Q: The target is a Lysinibacillus protein containing an RNA polymerase sigma-70 region 4 domain.

Target sequence: MANEVDEDFSIQVRMIGDIYNLMNRIEYYESAANNESYEQKKREVATKQLGFLQQDLEGYKMFMRNSNSRMTKIVYYKYIEGFTLEEVAEQIGMHPNNVRAIHPKFSRYLKSEGLNYE

Starting minibinder: LSFAHTVKVLLKFIIKLIKNIIKDIEEDDEDEDKEEKKKRIKKQMENVLEMIEFLIKMIEDRL

This is the structural model for those sequences.
Amino acid sequence: MANEVDEDFSIQVRMIGDIYNLMNRIEYYESAANNESYEQKKREVATKQLGFLQQDLEGYKMFMRNSNSRMTKIVYYKYIEGFTLEEVAEQIGMHPNNVRAIHPKFSRYLKSEGLNYE
Amino acid sequence: LSFAHTVKVLLKFIIKLIKNIIKDIEEDDEDEDKEEKKKRIKKQMENVLEMIEFLIKMIEDRL
């Protein structure tokens, strides 16, 4: 039986999704915290929640961009920071051709899971 | 998503990073400079420690 080894990127996919969710929630709570038509207590609750969400987002970002995995760094800068693959290569100190060779493994994983970020 | 799920996801990520470091230590690449491999592993471990410290702070802020 042939030994097929496909890398499992499920944790990276989950972290990207969680980051997107956090960004949306932060936008909501920023609006709520600065909405002067809200009662002061409601605005204070929104401000506290905003602080926790911002901390969570920084945690996810710090974990991904400082990972010892080239793939994790690549997908972070491409999908979270919006970099082109050439910009990713410059950011993380890789040759662009190597990034272009590695990134399709993630694209194939997404397709195999029925996912699409674009 | 709940904070408990966030902690779980970040912990699973740390576990994966540690497993990768262990795999790196176990691999014997005679073409690689041993001192450069030591520096790389040390930096990777230091990064994991920073991640754990940040995660602990996230938890402490909610206790």

A: All structures and outcomes here come from a prediction model and its scoring of the interface, and none is confirmed by experiment.

Q: With the starting binder as the template, what does L1→W do?

A: L1, in a loop, rests against target D18, and its backbone hydrogen-bonds to target R25. The variant is inferior by the score. W1 makes no lasting contact with the target, perhaps because its bulky ring cannot settle where leucine does.

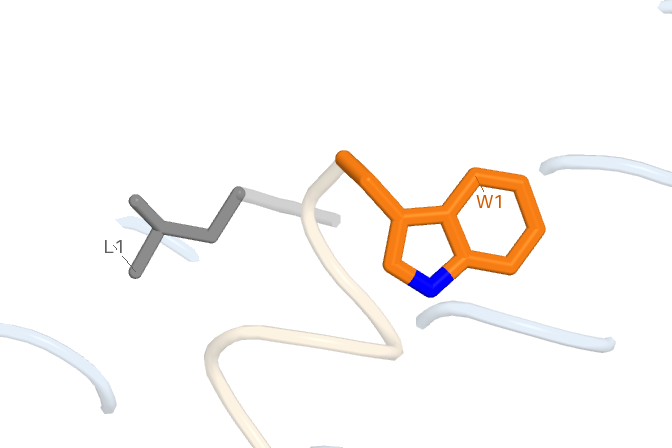
L1→W, with the old side chain gray and the new one orange; target residues, blue in these close-ups, are too distant to appear here. Throughout, dashed lines are the polar contacts of just the one model drawn; the text goes by what most predictions agree on, which may be fewer bonds.

Q: What about V9→S, in helix 1?

A: V9 lies against target R14 and Y60. By the score, serine is far inferior. The model cannot place this binder reliably, which suggests that a small polar group is a poor substitute for valine's nonpolar bulk.

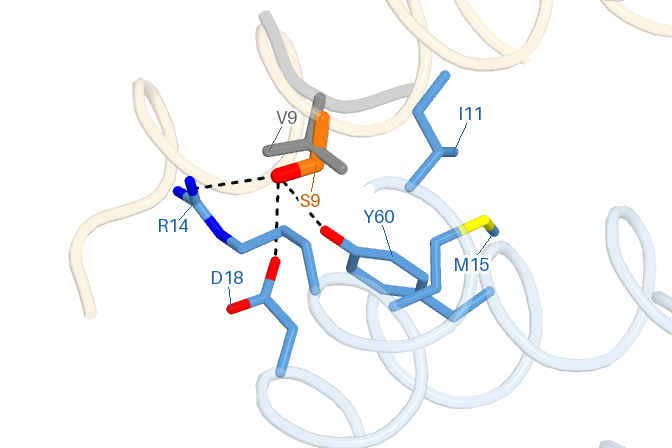
V9→S, with target I11, R14, M15, D18 and Y60.

Q: How does F3→Y fare, in the same helix?

A: F3 only grazes target D56. The added hydroxyl gives a far inferior score, with no dependable binding mode. So slight a contact does not explain the size of the effect.

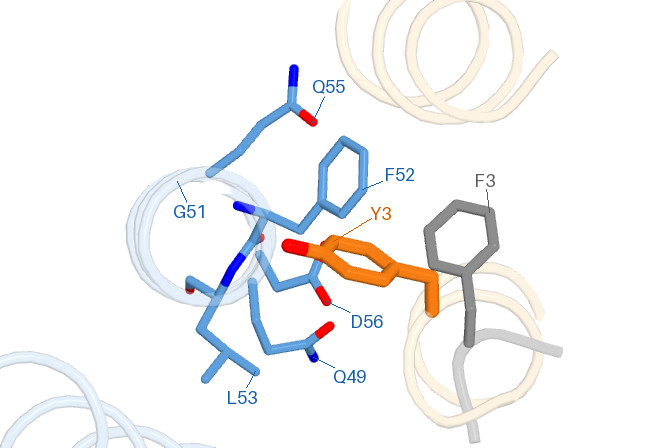
F3→Y, overlaid on the template's pose near target F52, Q55 and D56.

Q: And an acid there, F3→E?

A: This replaces the ring that brushes target D56, and the result is far inferior. The binder docks differently, and E3 has no consistent target partner. Repulsion from D56 is possible, but would not account for tyrosine.

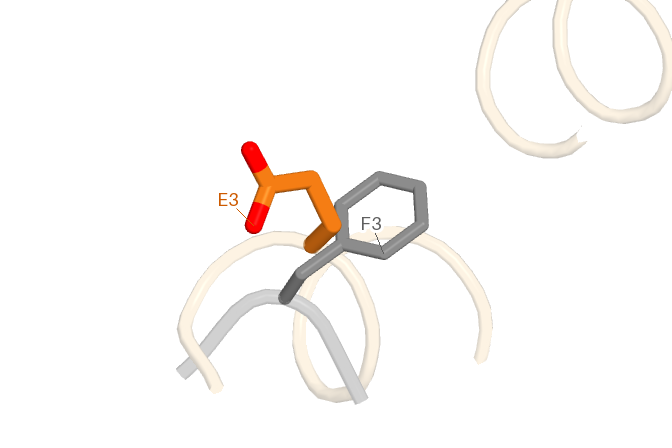
F3→E, with no target residue close enough to draw.

Q: What does the smaller F3→S give?

A: Serine in place of the ring beside target D56 also scores as far inferior. The binding mode changes, leaving S3 without a stable target contact. All three replacements add polarity, so phenylalanine may support the binder's own hydrophobic packing.

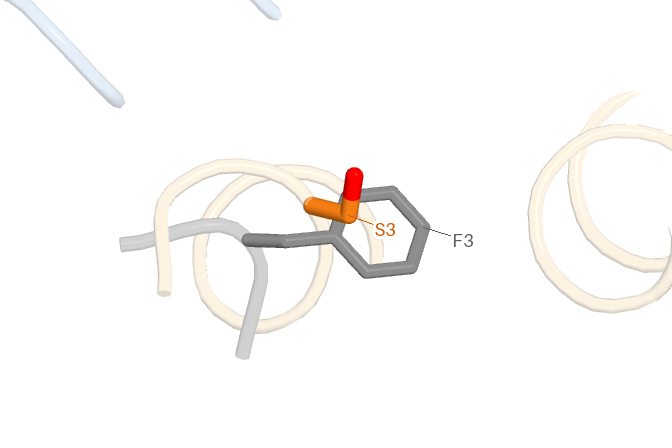
F3→S, with no target residue within drawing range.

Q: In helix 2, what happens with M51→L?

A: M51 sits against target M62, F63 and N66. Leucine is far inferior by the score. The binder shifts, with L51 meeting target I11, M15 and F63. The original site may need methionine's flexible, unbranched shape as well as its hydrophobicity.

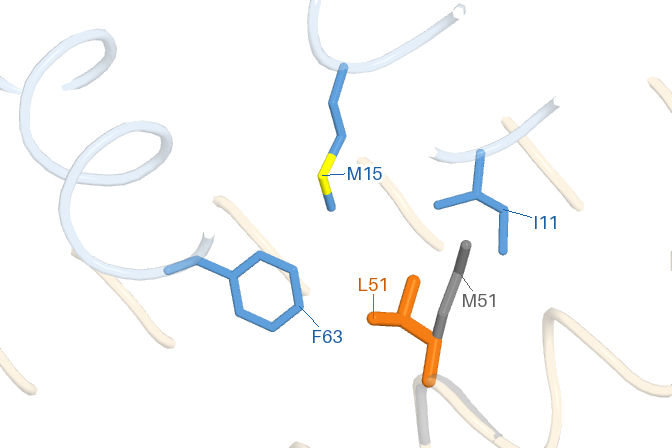
M51→L, with target I11, M15 and F63.

Q: What of R62→F, near the end of that helix?

A: R62 forms a salt bridge with target D56, leans on target F52 and hydrogen-bonds to its backbone. The score rates the variant far inferior, and its placement is uncertain. Phenylalanine can supply neither polar interaction, which is the likely cost.

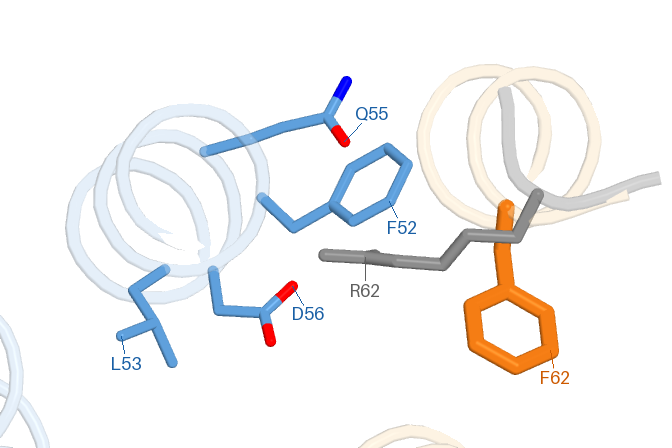
R62→F, overlaid on the template's pose near target F52, L53, Q55 and D56.

Q: How does M58→Y compare?

A: M58, in helix 2, runs alongside target Q55 and D56. Tyrosine is far inferior to the template. No reliable complex emerges, possibly because a rigid ring cannot follow the surface as methionine does.

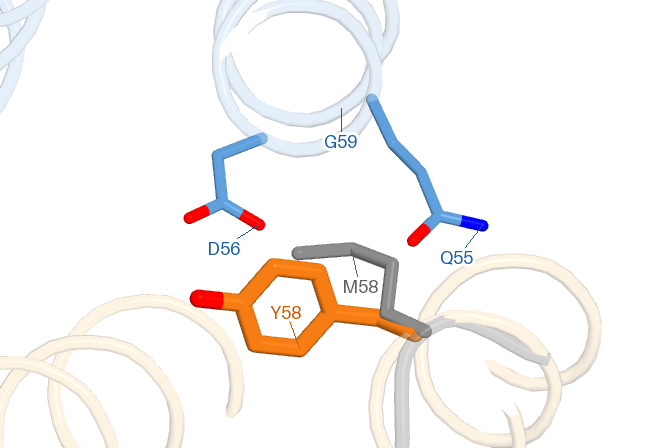
M58→Y, overlaid on the template's pose near target Q55, D56 and G59.

Q: And M58→V?

A: This shortens the side chain that touches target Q55 and D56. It too is far inferior, with no convincing placement. Since both a larger and a smaller residue lose, methionine's combination of reach and flexibility probably matters.

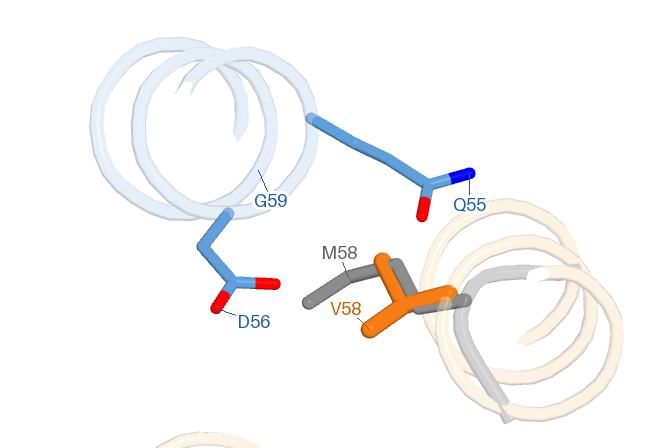
M58→V, overlaid on the template's pose near target Q55, D56 and G59.

Q: Back in helix 1, what does V9→K do?

A: It puts a charge where valine meets target R14 and Y60, and the score is far inferior. K9 touches target D18 and forms a salt bridge with it, while binder E50 gains contact with target M62. However, the hydrogen bonds from binder L1 to target R25 and from binder K16 to the target D8 backbone disappear. The new ion pair apparently cannot make up for the disturbed fit.

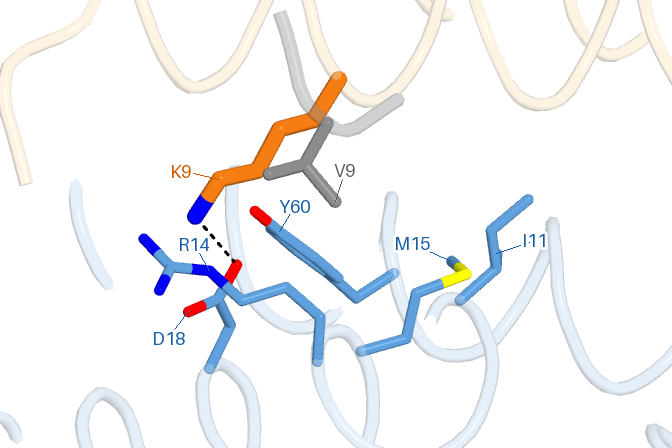
V9→K, with target R14, D18 and Y60 among the neighbours.

Q: What about lysine further along, L17→K?

A: L17 lightly brushes the target's loop at S67 and N68. This variant comes out far inferior. K17 hydrogen-bonds to target N68 and the N66 backbone, but binder F13 loses target I11, and binder K16 loses its bond to target D8. Accommodating the long side chain may displace helix 1.

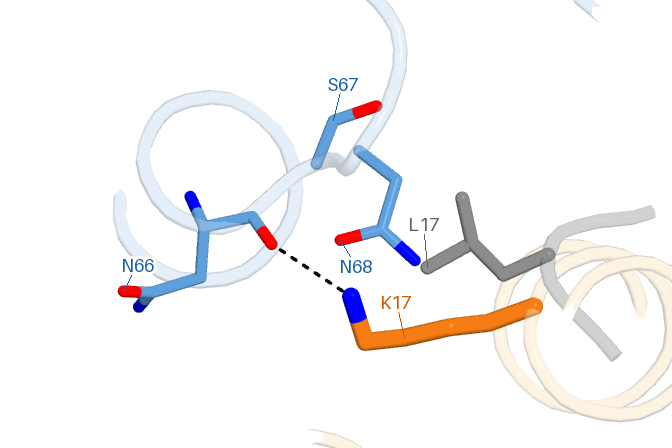
L17→K, with target N66, S67 and N68.

Q: How does R62→Y turn out?

A: Exchanging the arginine that holds target F52 and D56 is far inferior by the score. The model finds no trustworthy arrangement. Tyrosine can donate a hydrogen bond, so the missing positive charge may be what counts.

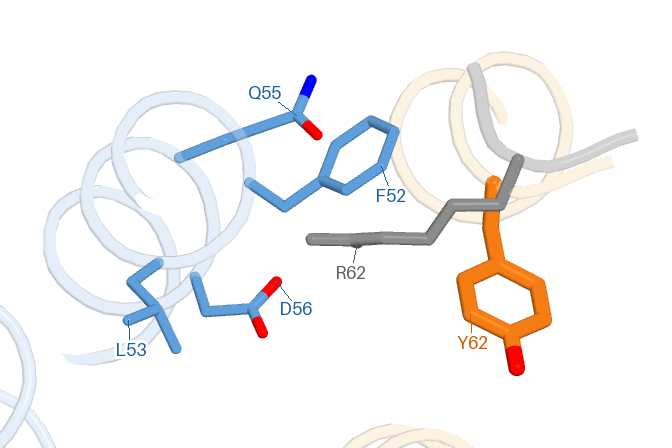
R62→Y, overlaid on the template's pose near target F52 and D56.

Q: What follows from L10→E?

A: L10, in helix 1, nestles against target Y60 and F63. Glutamate proves far inferior, and the docking becomes uncertain. Burying a charge against these aromatic rings is probably costly.

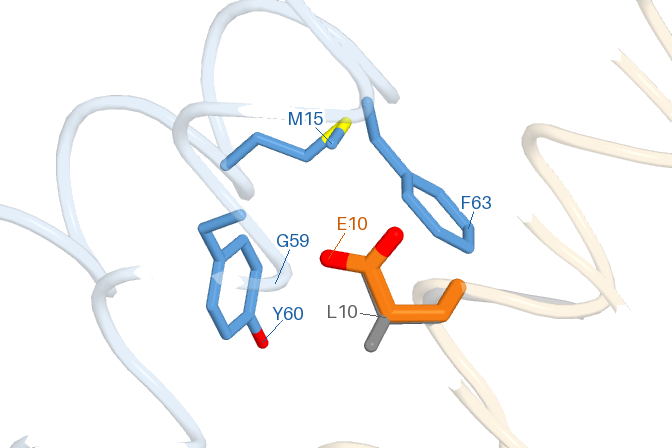
L10→E, overlaid on the template's pose near target M15, G59, Y60 and F63.

Q: And V9→P?

A: Proline in place of the valine on target R14 and Y60 is far inferior. P9 keeps only R14. Binder E50 gains target M62, but binder L1 loses target D18 and R25, and binder K16 loses its bond to target D8. Proline may distort the helix, and none of the three replacements appears to reproduce valine's fit.

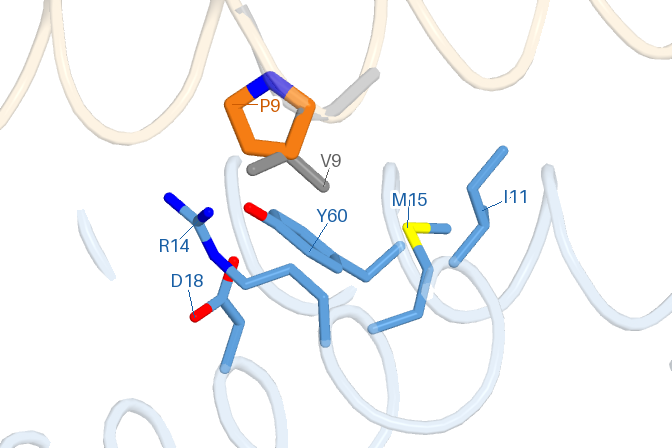
V9→P, with target I11, R14, M15, D18 and Y60.

Q: What does R62→A show?

A: Trimming the side chain that reaches target F52 and D56 gives a far inferior score and no reliable placement. Alanine loses just as the aromatic residues do, which points to arginine's lost interactions more than to crowding.

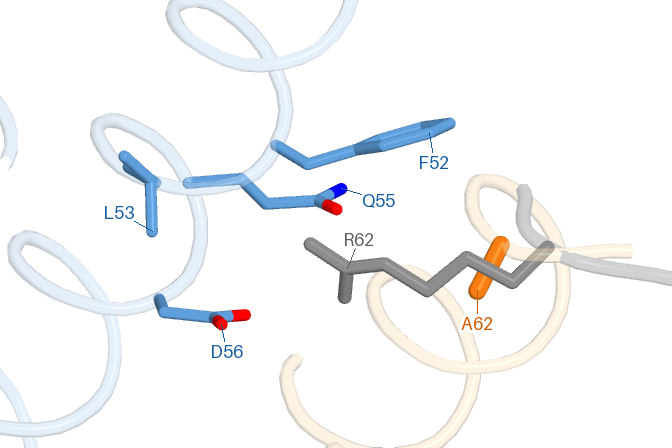
R62→A, overlaid on the template's pose near target F52 and D56.

Q: What happens with F54→Y?

A: F54, in helix 2, covers target Q55, E58, G59 and M62. The variant is superior by the score and becomes the template. Y54 keeps those contacts except E58 and adds a hydrogen bond to the target Q55 backbone. Elsewhere, binder L17 settles against target N68, while binder K16 loses its bond to target D8. The hydroxyl probably anchors a ring that already fits.

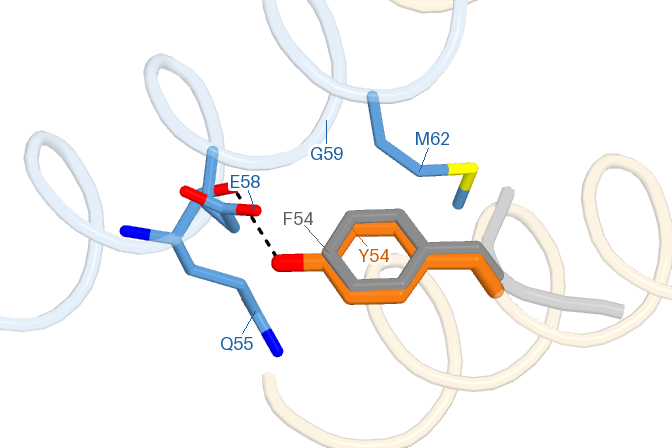
F54→Y, with target Q55, E58, G59 and M62.

Q: On that template, what does L17→N do?

A: L17 now touches target N68 and hydrogen-bonds to it through its own backbone. Asparagine scores as superior and is carried forward with Y54. N17 keeps both interactions and adds a hydrogen bond to the N68 backbone. Binder L10 gains packing with target M15, and binder N47 with target N66, while binder V9 loses target Y60. A short amide seems to suit this loop better than leucine or the longer lysine.

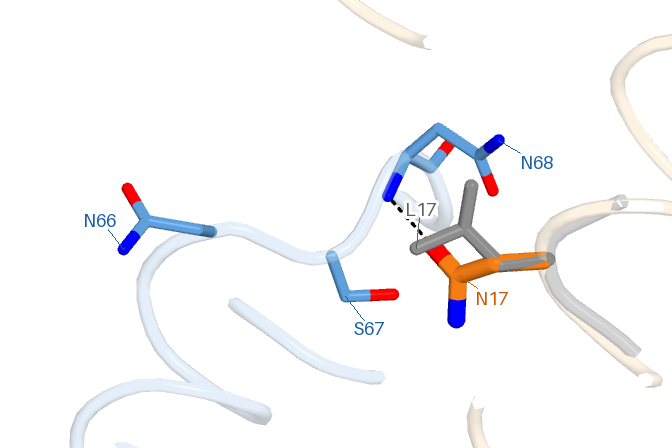
L17→N, with target N66, S67 and N68.

Q: How does H5→Q fare?

A: In the template, H5 of helix 1 lies against target R14 and hydrogen-bonds to target D18. The score is essentially unchanged, so the template keeps histidine. Q5 merely skims R14, suggesting that histidine's contacts contribute little.

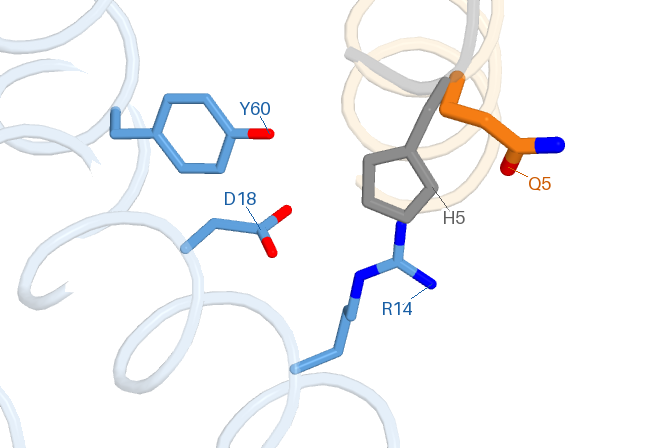
H5→Q, with target R14, D18 and Y60.

Q: Which design is best overall?

A: It is F54→Y/L17→N, which is far superior to the start by the score and has a confidently predicted interface.

Its sequence: LSFAHTVKVLLKFIIKNIKNIIKDIEEDDEDEDKEEKKKRIKKQMENVLEMIEYLIKMIEDRL

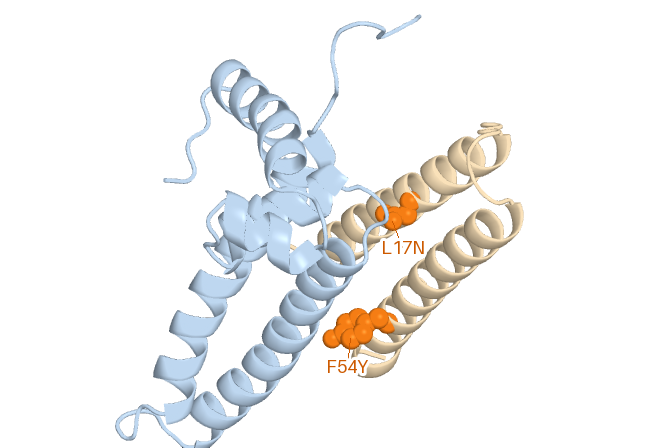
The final complex, with the target pale blue, the binder pale orange and the side chains that differ from the start as orange spheres.

Q: What does this target want from a binder?

A: The predictions favor a hydrophobic centre, where binder L10, F13, I14 and M51 gather around target F63, with L10 and F13 also reaching target M15. They prefer leucine to an acid at binder position 10, valine at 9, and flexible methionine at 51 and 58. Phenylalanine is preferred at 3, despite its slight contact. The roles of F13 and I14 rest on modelled contacts alone.

Around that centre, they favor well-placed polar groups on the binder: arginine at 62 to pair with target D56, tyrosine at 54 to bond to the target Q55 backbone, and asparagine at 17 to bond to the target N68 backbone. Both gains add a hydrogen bond to the target's main chain while largely preserving existing packing. Binder position 5 tolerates glutamine.

The predictions disfavor tryptophan at binder position 1, more polar residues at 3, serine, lysine or proline at 9, reshaping either methionine, and removing the charge at 62. Lysine at 9 or 17 shows that a new salt bridge or hydrogen bond need not improve predicted binding when other contacts are lost along with it.